User: The target is a DUF5615 family PIN-like protein from Rhodothermales: MRLLVDQNVPRAVVTALREDGHDVTWAQTSHPGDPDDVLLEAAQTDDRVVITFDTDFGTLAFEEGHPASSGIILFRLTLTSPSRVAEIVRDALRSRDDWEGQFSVVDDHQIRMRPLPGT

The starting nanobody, numbered sequentially along its chain, is: EVQLVESGGGLVEAGGSLRLSCVASGLTSSNYAMAWFRQVPGQEREFVSHIFFVDIGPYYADSVKGRFTISRDNAKNAMYLQMNELKPDDTAVYYCAAVENIEDDVLDPKYETFWGQGTQVTVSS

Predicted structure:
């Protein structure tokens, strides 16, 4: 998949996704210090699904009307260790291929999806 | 109120086996996650194993992989940890944890994490 990974996502996640053959742009290296609305716009322009741990992207898409039809995946993992987060993210992306156009939440017990505006 | 009650701890010789149980009560939904953690006094609590309700997982710490097996019985709201080939390094207090989604808002999900009181596992050499 073509991905934009938020700056607060650990490098181990980025490494694991690249090992699986994903085309990953990491905001920490490509967009240092850029706010979330700039990241979301960059993801739209470059046709990338956003991977984030931050609920602000949902607010940008649904409440503030920012274009987001490429897709957003929010991970909310609490019952794990830092070393397992990368494995869980990798496995979630492998489990399905319908991430584009969705606002998705992956937590410790389920995956939930809602269509993004303009999809 | 949510309560998690661990049982099955005890003293066992190295190479032995124990089966831990965690029974949950007071959860408002059948949609929750459960995990095992352990703690040695003076050390931080460490992840042991996690089981999801979805087709992702289970997951194990590297130190227990191949020796421990996590399972769940949804009818009993129970989670189990089968511990085989126990080593002195497995000596710890084992805690059950659960997380429940407390709001159905996908845009801003809220979670609450619950912990049991722990059960002592002691492995003698």
């Amino acid at each position: 998949m073509r991905l934009l990974v938020d700056q607060n996502v650990p490098r181990a996640v980025v490494t694991a996704l690249r090992e699986d053959g994903h085309d990953v742009t990491w905001a920490q290296t490509s967009h240092p210090g850029d706010p979330d609305d700039v990241l979301l716009e960059a993801a739209q322009t470059d046709d990338r699904v956003v991977i984030t741990f931050d609920t602000d992207f949902g607010t940008l898409a649904f409440e503030e009307g920012h274009p987001a039809s490429s897709g957003i995946i929010l991970f909310r993992l609490t019952l794990t260790s830092p070393s397992r987060v990368a494995e869980i993210v990798r496995d979630a992306l492998r489990s399905r291929d319908d991430w584009e156009g969705q606002f998705s939440v992956v937590d410790d017990h389920q995956i939930r999806m809602r269509p993004l505006p303009g999809t | 109120e949510v309560q998690l009650v661990e049982s099955g701890g005890g003293l066992v010789e190295a190479g032995g086996s124990l089966r831990l149980s965690c029974v949950a009560s007071g959860l408002t939904s059948s949609n929750y996650a459960m995990a095992w953690f352990r703690q040695v006094p003076g050390q931080e609590r460490e992840f042991v194993s996690h089981i999801f309700f979805v087709d992702i997982g289970p997951y194990y710490a590297d130190s227990v992989k191949g020796r421990f097996t996590i399972s769940r019985d949804n009818a009993k709201n129970a989670m189990y940890l089968q511990m085989n080939e126990l080593k002195p390094d497995d000596t710890a207090v084992y805690y059950c944890a659960a997380v429940e989604n407390i709001e159905d808002d996908v845009l801003d999900p809220k979670y609450e994490t619950f912990w049991g009181q722990g059960t002592q596992v002691t492995v003698s050499s």

All structures and effects on binding here are computational predictions, not measurements.

What does D104->S/T113->F in the binder's CDR3 do?

Model: Predicted affinity falls sharply. Both original residues only graze the target, whereas S104 makes a backbone hydrogen bond to target R112 and F113 rests against target T78 and L79. These gains do not explain the drop. The starting nanobody remains the working design.

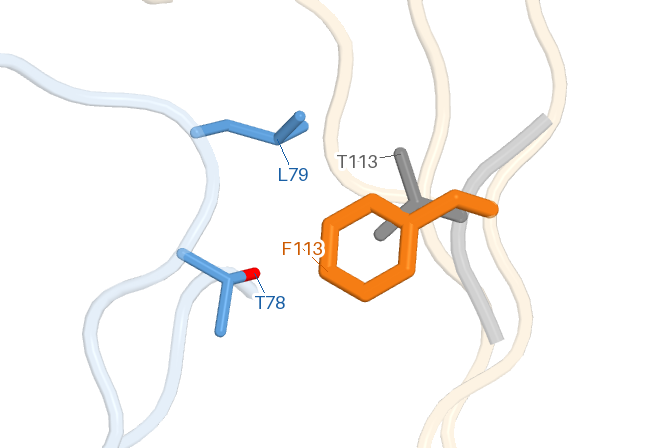
T113->F beside target T78 and L79, with the old side chain gray, the new one orange and target residues blue. Only one of the repeated predictions is pictured each time, with dashes for its possible hydrogen bonds; the text counts only contacts that most of the models share.

User: What about F53->L/V54->L in CDR2, with Y111->F in CDR3?

Model: This design is inferior by the score. L53 still meets target H109, and L54 broadens its contacts. F111, however, lacks the hydroxyl for tyrosine's hydrogen bond to target D107 and also leaves target R76. Those losses may outweigh the new salt bridges elsewhere.

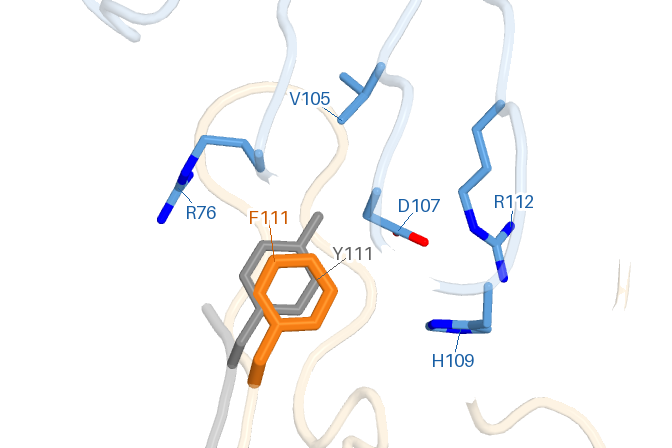
Y111->F near target R76, D107 and H109.

User: How does Y32->A/A35->V/Y111->W fare?

Model: Computed binding goes down steeply. In the working design's CDR1, Y32 skims target H109 and A35 sits against target L79. Valine might crowd L79, and tryptophan lacks Y111's hydroxyl, but the variant has no reliable placement to confirm either idea.

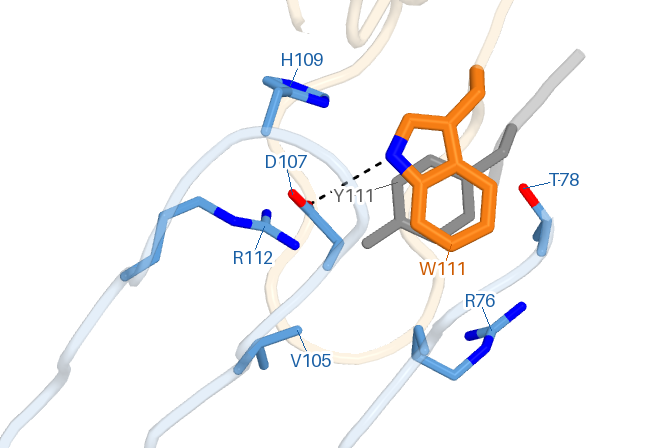
Y111->W with target R76, D107 and R112.

User: And N31->I/L107->N?

Model: The pair is computed to be strongly unfavorable. Isoleucine cannot supply the side-chain hydrogen bond from CDR1's N31 to target Q110, and polar asparagine may poorly replace CDR3's L107 against target F62 and F103. The new contacts are too uncertain to read.

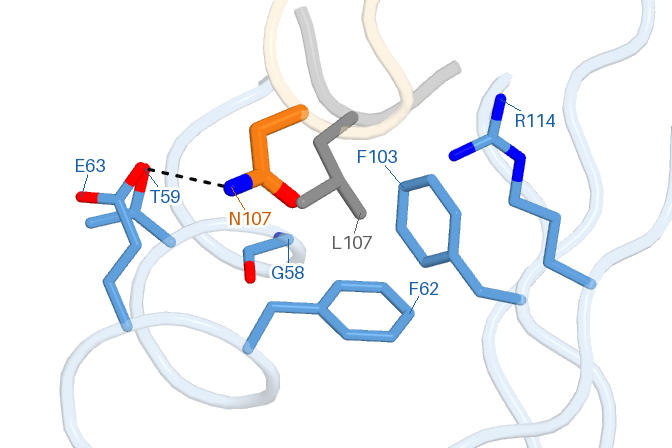
L107->N near target F62 and F103.

User: What happens with Y32->R/L107->F/T113->D?

Model: Predicted affinity decreases greatly, and no dependable complex emerges. Charges replace light contacts with target H109, T78 and L79, while a ring replaces the leucine beside target F62. Any of these could contribute.

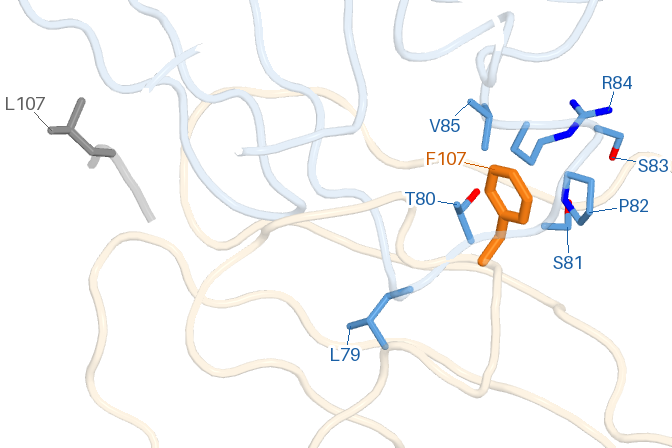
L107->F overlaid on the earlier design's pose, with target L79 through V85.

User: What does Y32->L/Y59->F give?

Model: It is far inferior by the score. In CDR2, Y59 lies against target E87 and I88 and hydrogen-bonds to target D91, a bond phenylalanine cannot make. With the variant's orientation unresolved, that loss cannot be separated from removing the Y32 ring.

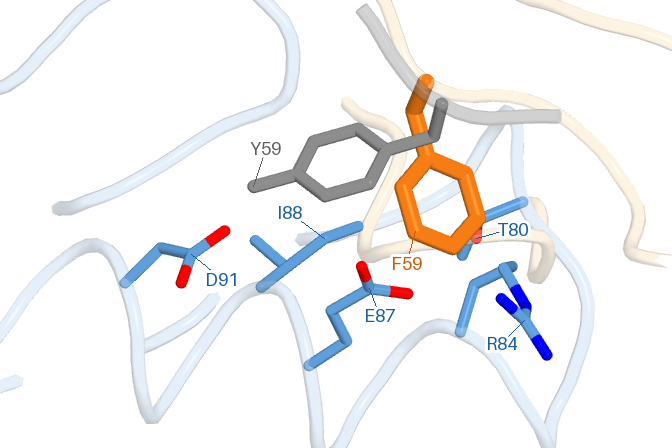
Y59->F superimposed on the earlier pose, near target E87, I88 and D91.

User: How about Y32->H/Y59->N/L107->R?

Model: Predicted affinity falls a long way. Asparagine may be too short to replace Y59 at target D91, and arginine brings charge where leucine meets target F62 and F103. Both explanations are tentative, since the binder is not reliably placed.

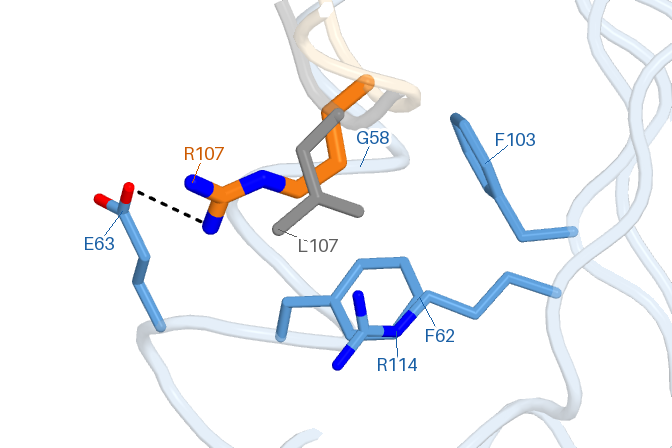
L107->R beside target F62, E63 and F103.

User: What comes of V54->S/L107->I/D108->H?

Model: Predicted affinity rises, and this becomes the working design. Binder D108 only brushes target T55, whereas H108 hydrogen-bonds to target T59 and E63, plausibly suiting that acidic neighborhood better. I107 keeps target F62 and trades F103 for G58 and R114, while S54 gives up valine's packing on target Q110. No single substitution can take the credit.

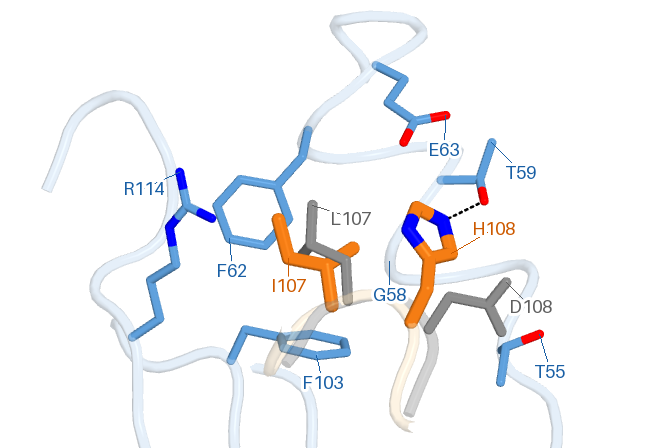
L107->I/D108->H among target T59, F62, E63 and R114.

User: From there, what does F52->G/T113->R do?

Model: Computed binding goes up, so both substitutions are carried forward. The long R113 hydrogen-bonds to the backbone of target T78, which threonine hardly reaches. In CDR2, G52 surrenders packing on target I88 and D108, and binder H50 loses its bond to target L79. Glycine may make room for binder F53, which now contacts target I88, though the two substitutions are not tested separately.

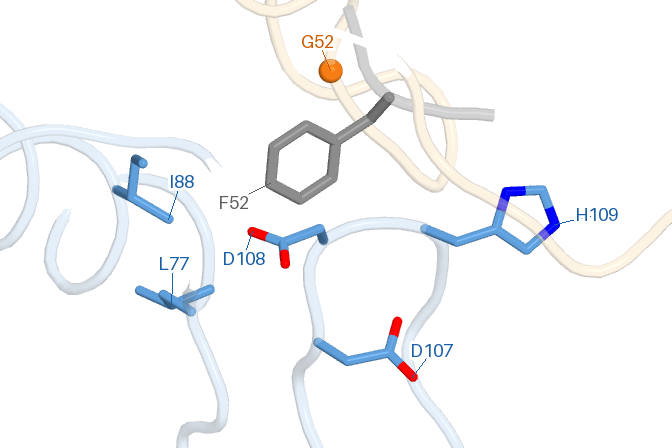
F52->G near target I88, D108 and H109.

User: And V99->I/I107->F in CDR3?

Model: Predicted affinity decreases. I99 adds target T78 and D108 to its L79 contact, but F107 exchanges target R114 for E63, and binder H108 loses its hydrogen bond to E63. The bulkier ring may disturb its neighbor.

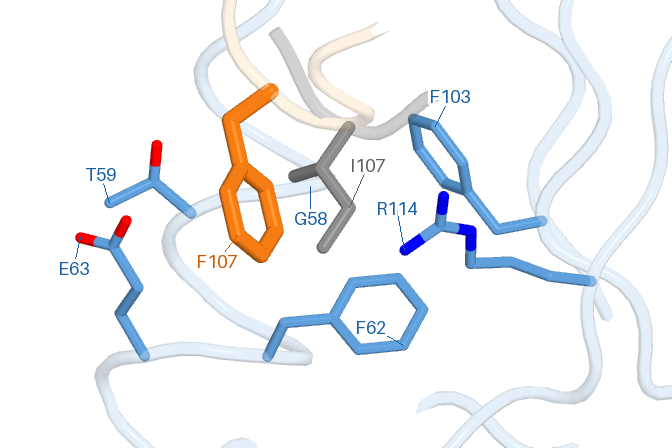
I107->F with target F62, E63 and R114.

User: What is the effect of Y32->T/G52->L/D104->Y?

Model: It is computed to be highly unfavorable. T32 loses tyrosine's backbone hydrogen bond to target H109, and binder N31 loses its bond to target Q110. L52 presses on target D108 while binder H50 lets go of it, suggesting competition for space. Y104, like aspartate, scarcely meets target R112.

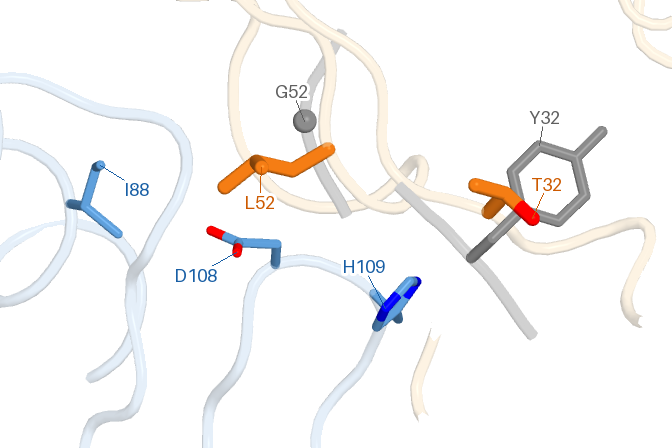
G52->L/Y32->T near target I88, D108 and H109.

User: How does V106->T/P109->R/Y111->F compare?

Model: Computed binding goes down markedly. In CDR3, T106 loses valine's packing on target F103. R109 abandons proline's contacts with target L74 and R76 and sits near target R112, where like charges probably repel. F111 forfeits hydrogen bonds to target D107 and R112.

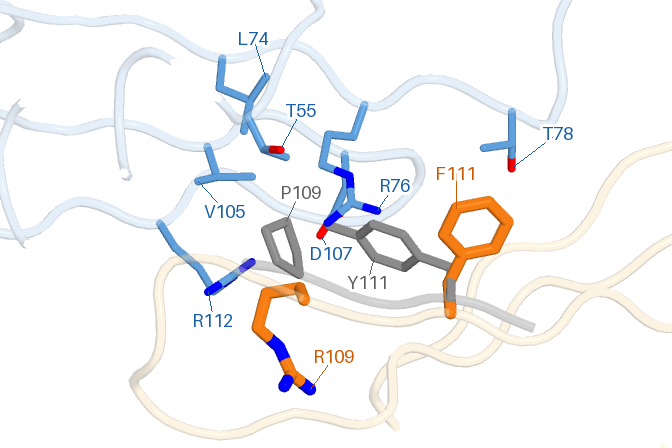
P109->R/Y111->F among target L74, R76, D107 and R112.

User: What about F53->I/Y111->D?

Model: The design is much inferior by the score, with no trustworthy binding geometry. Isoleucine may not fill the space F53 occupies among target I88, V106 and H109 through I111. Aspartate removes the ring lying on target R76 and could repel target D107.

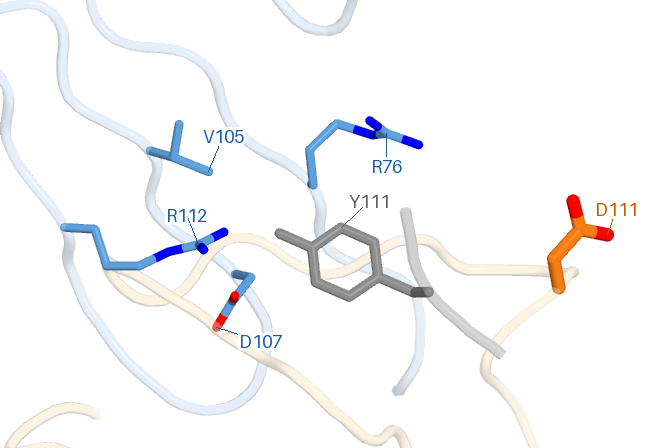
Y111->D laid onto the earlier pose, beside target R76, D107 and R112.

User: What does S30->T/Y32->R in CDR1 do?

Model: Predicted affinity falls substantially. S30 is marginal to the interface, and T30 makes no consistent contact. R32 loses the backbone hydrogen bond to target H109, so the tyrosine ring may help position this loop.

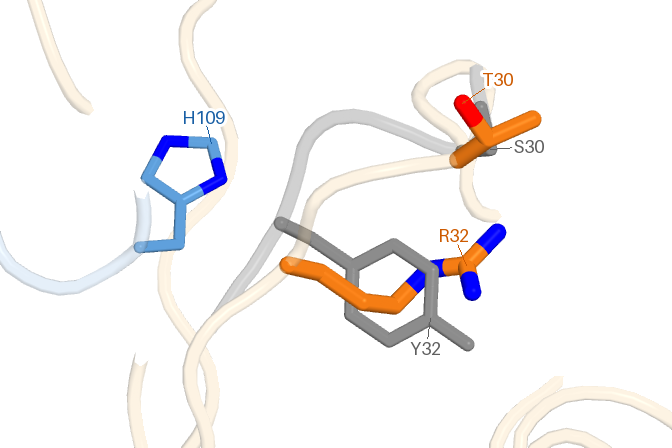
S30->T/Y32->R with target H109.

User: And Y32->V/V106->N?

Model: This is computed to be very unfavorable. V32 no longer holds target H109, and polar N106 loses valine's close fit against target F103 and R112, where a nonpolar group probably suits better. Binder H108 also loses its bond to target E63.

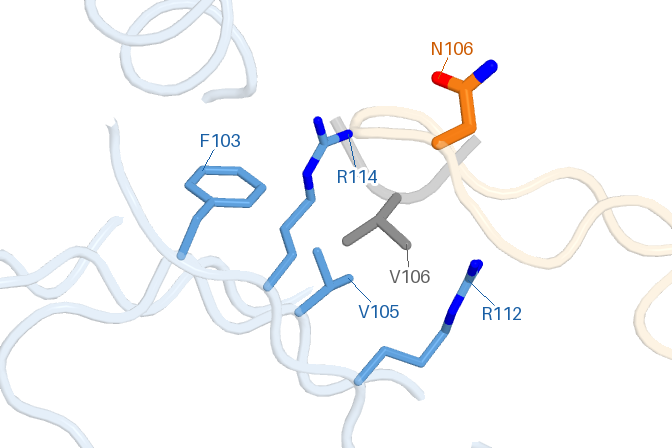
V106->N near target F103, R112 and R114.

User: How does F53->Y/Y59->T turn out?

Model: Predicted affinity decreases sharply. Y53 gains a backbone hydrogen bond with target H109 but sheds phenylalanine's other contacts, perhaps because its hydroxyl fits poorly among nonpolar side chains. The short T59 loses target E87 and D91, and the salt bridge from binder D62 to target R84 disappears.

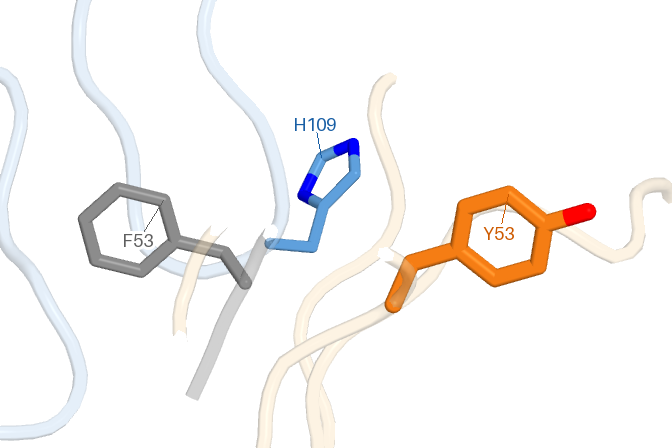
F53->Y beside target H109, with the old binder laid onto the new pose.

User: Which design is best overall?

Model: The working design carrying F52->G/V54->S/L107->I/D108->H/T113->R is far superior to the start by the score, and its interface is confidently predicted: EVQLVESGGGLVEAGGSLRLSCVASGLTSSNYAMAWFRQVPGQEREFVSHIGFSDIGPYYADSVKGRFTISRDNAKNAMYLQMNELKPDDTAVYYCAAVENIEDDVIHPKYERFWGQGTQVTVSS

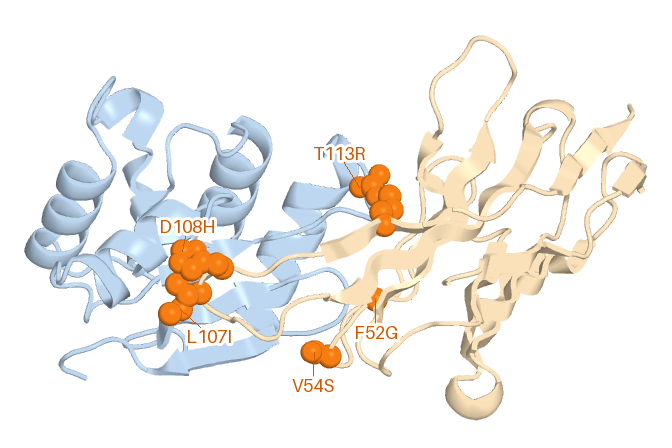
The final complex, with the target pale blue, the binder pale orange and side chains that differ from the start as orange spheres.

User: What does this target want from a binder?

Model: The predictions favor nonpolar cover for target L79 from binder A35, F37, F47 and V99, and for target F103, F62 and L74 from binder V106, I107 and P109. They also favor phenylalanine at binder 53, flanked by small residues at 52 and 54.

The favored polar anchors pair binder Y59 with target D91, Y111 with target D107 and R112, H108 with target E63, D62 with target R84, and R113 with the target T78 backbone. In CDR1, N31 and Y32 hold target Q110 and H109.

The predictions argue against replacing the binder's tyrosines at 32, 59 and 111, putting polar residues at its positions 106 or 107, adding a ring at 107, or placing positive charge beside target R112. Since every design combines substitutions, each of these preferences remains an inference.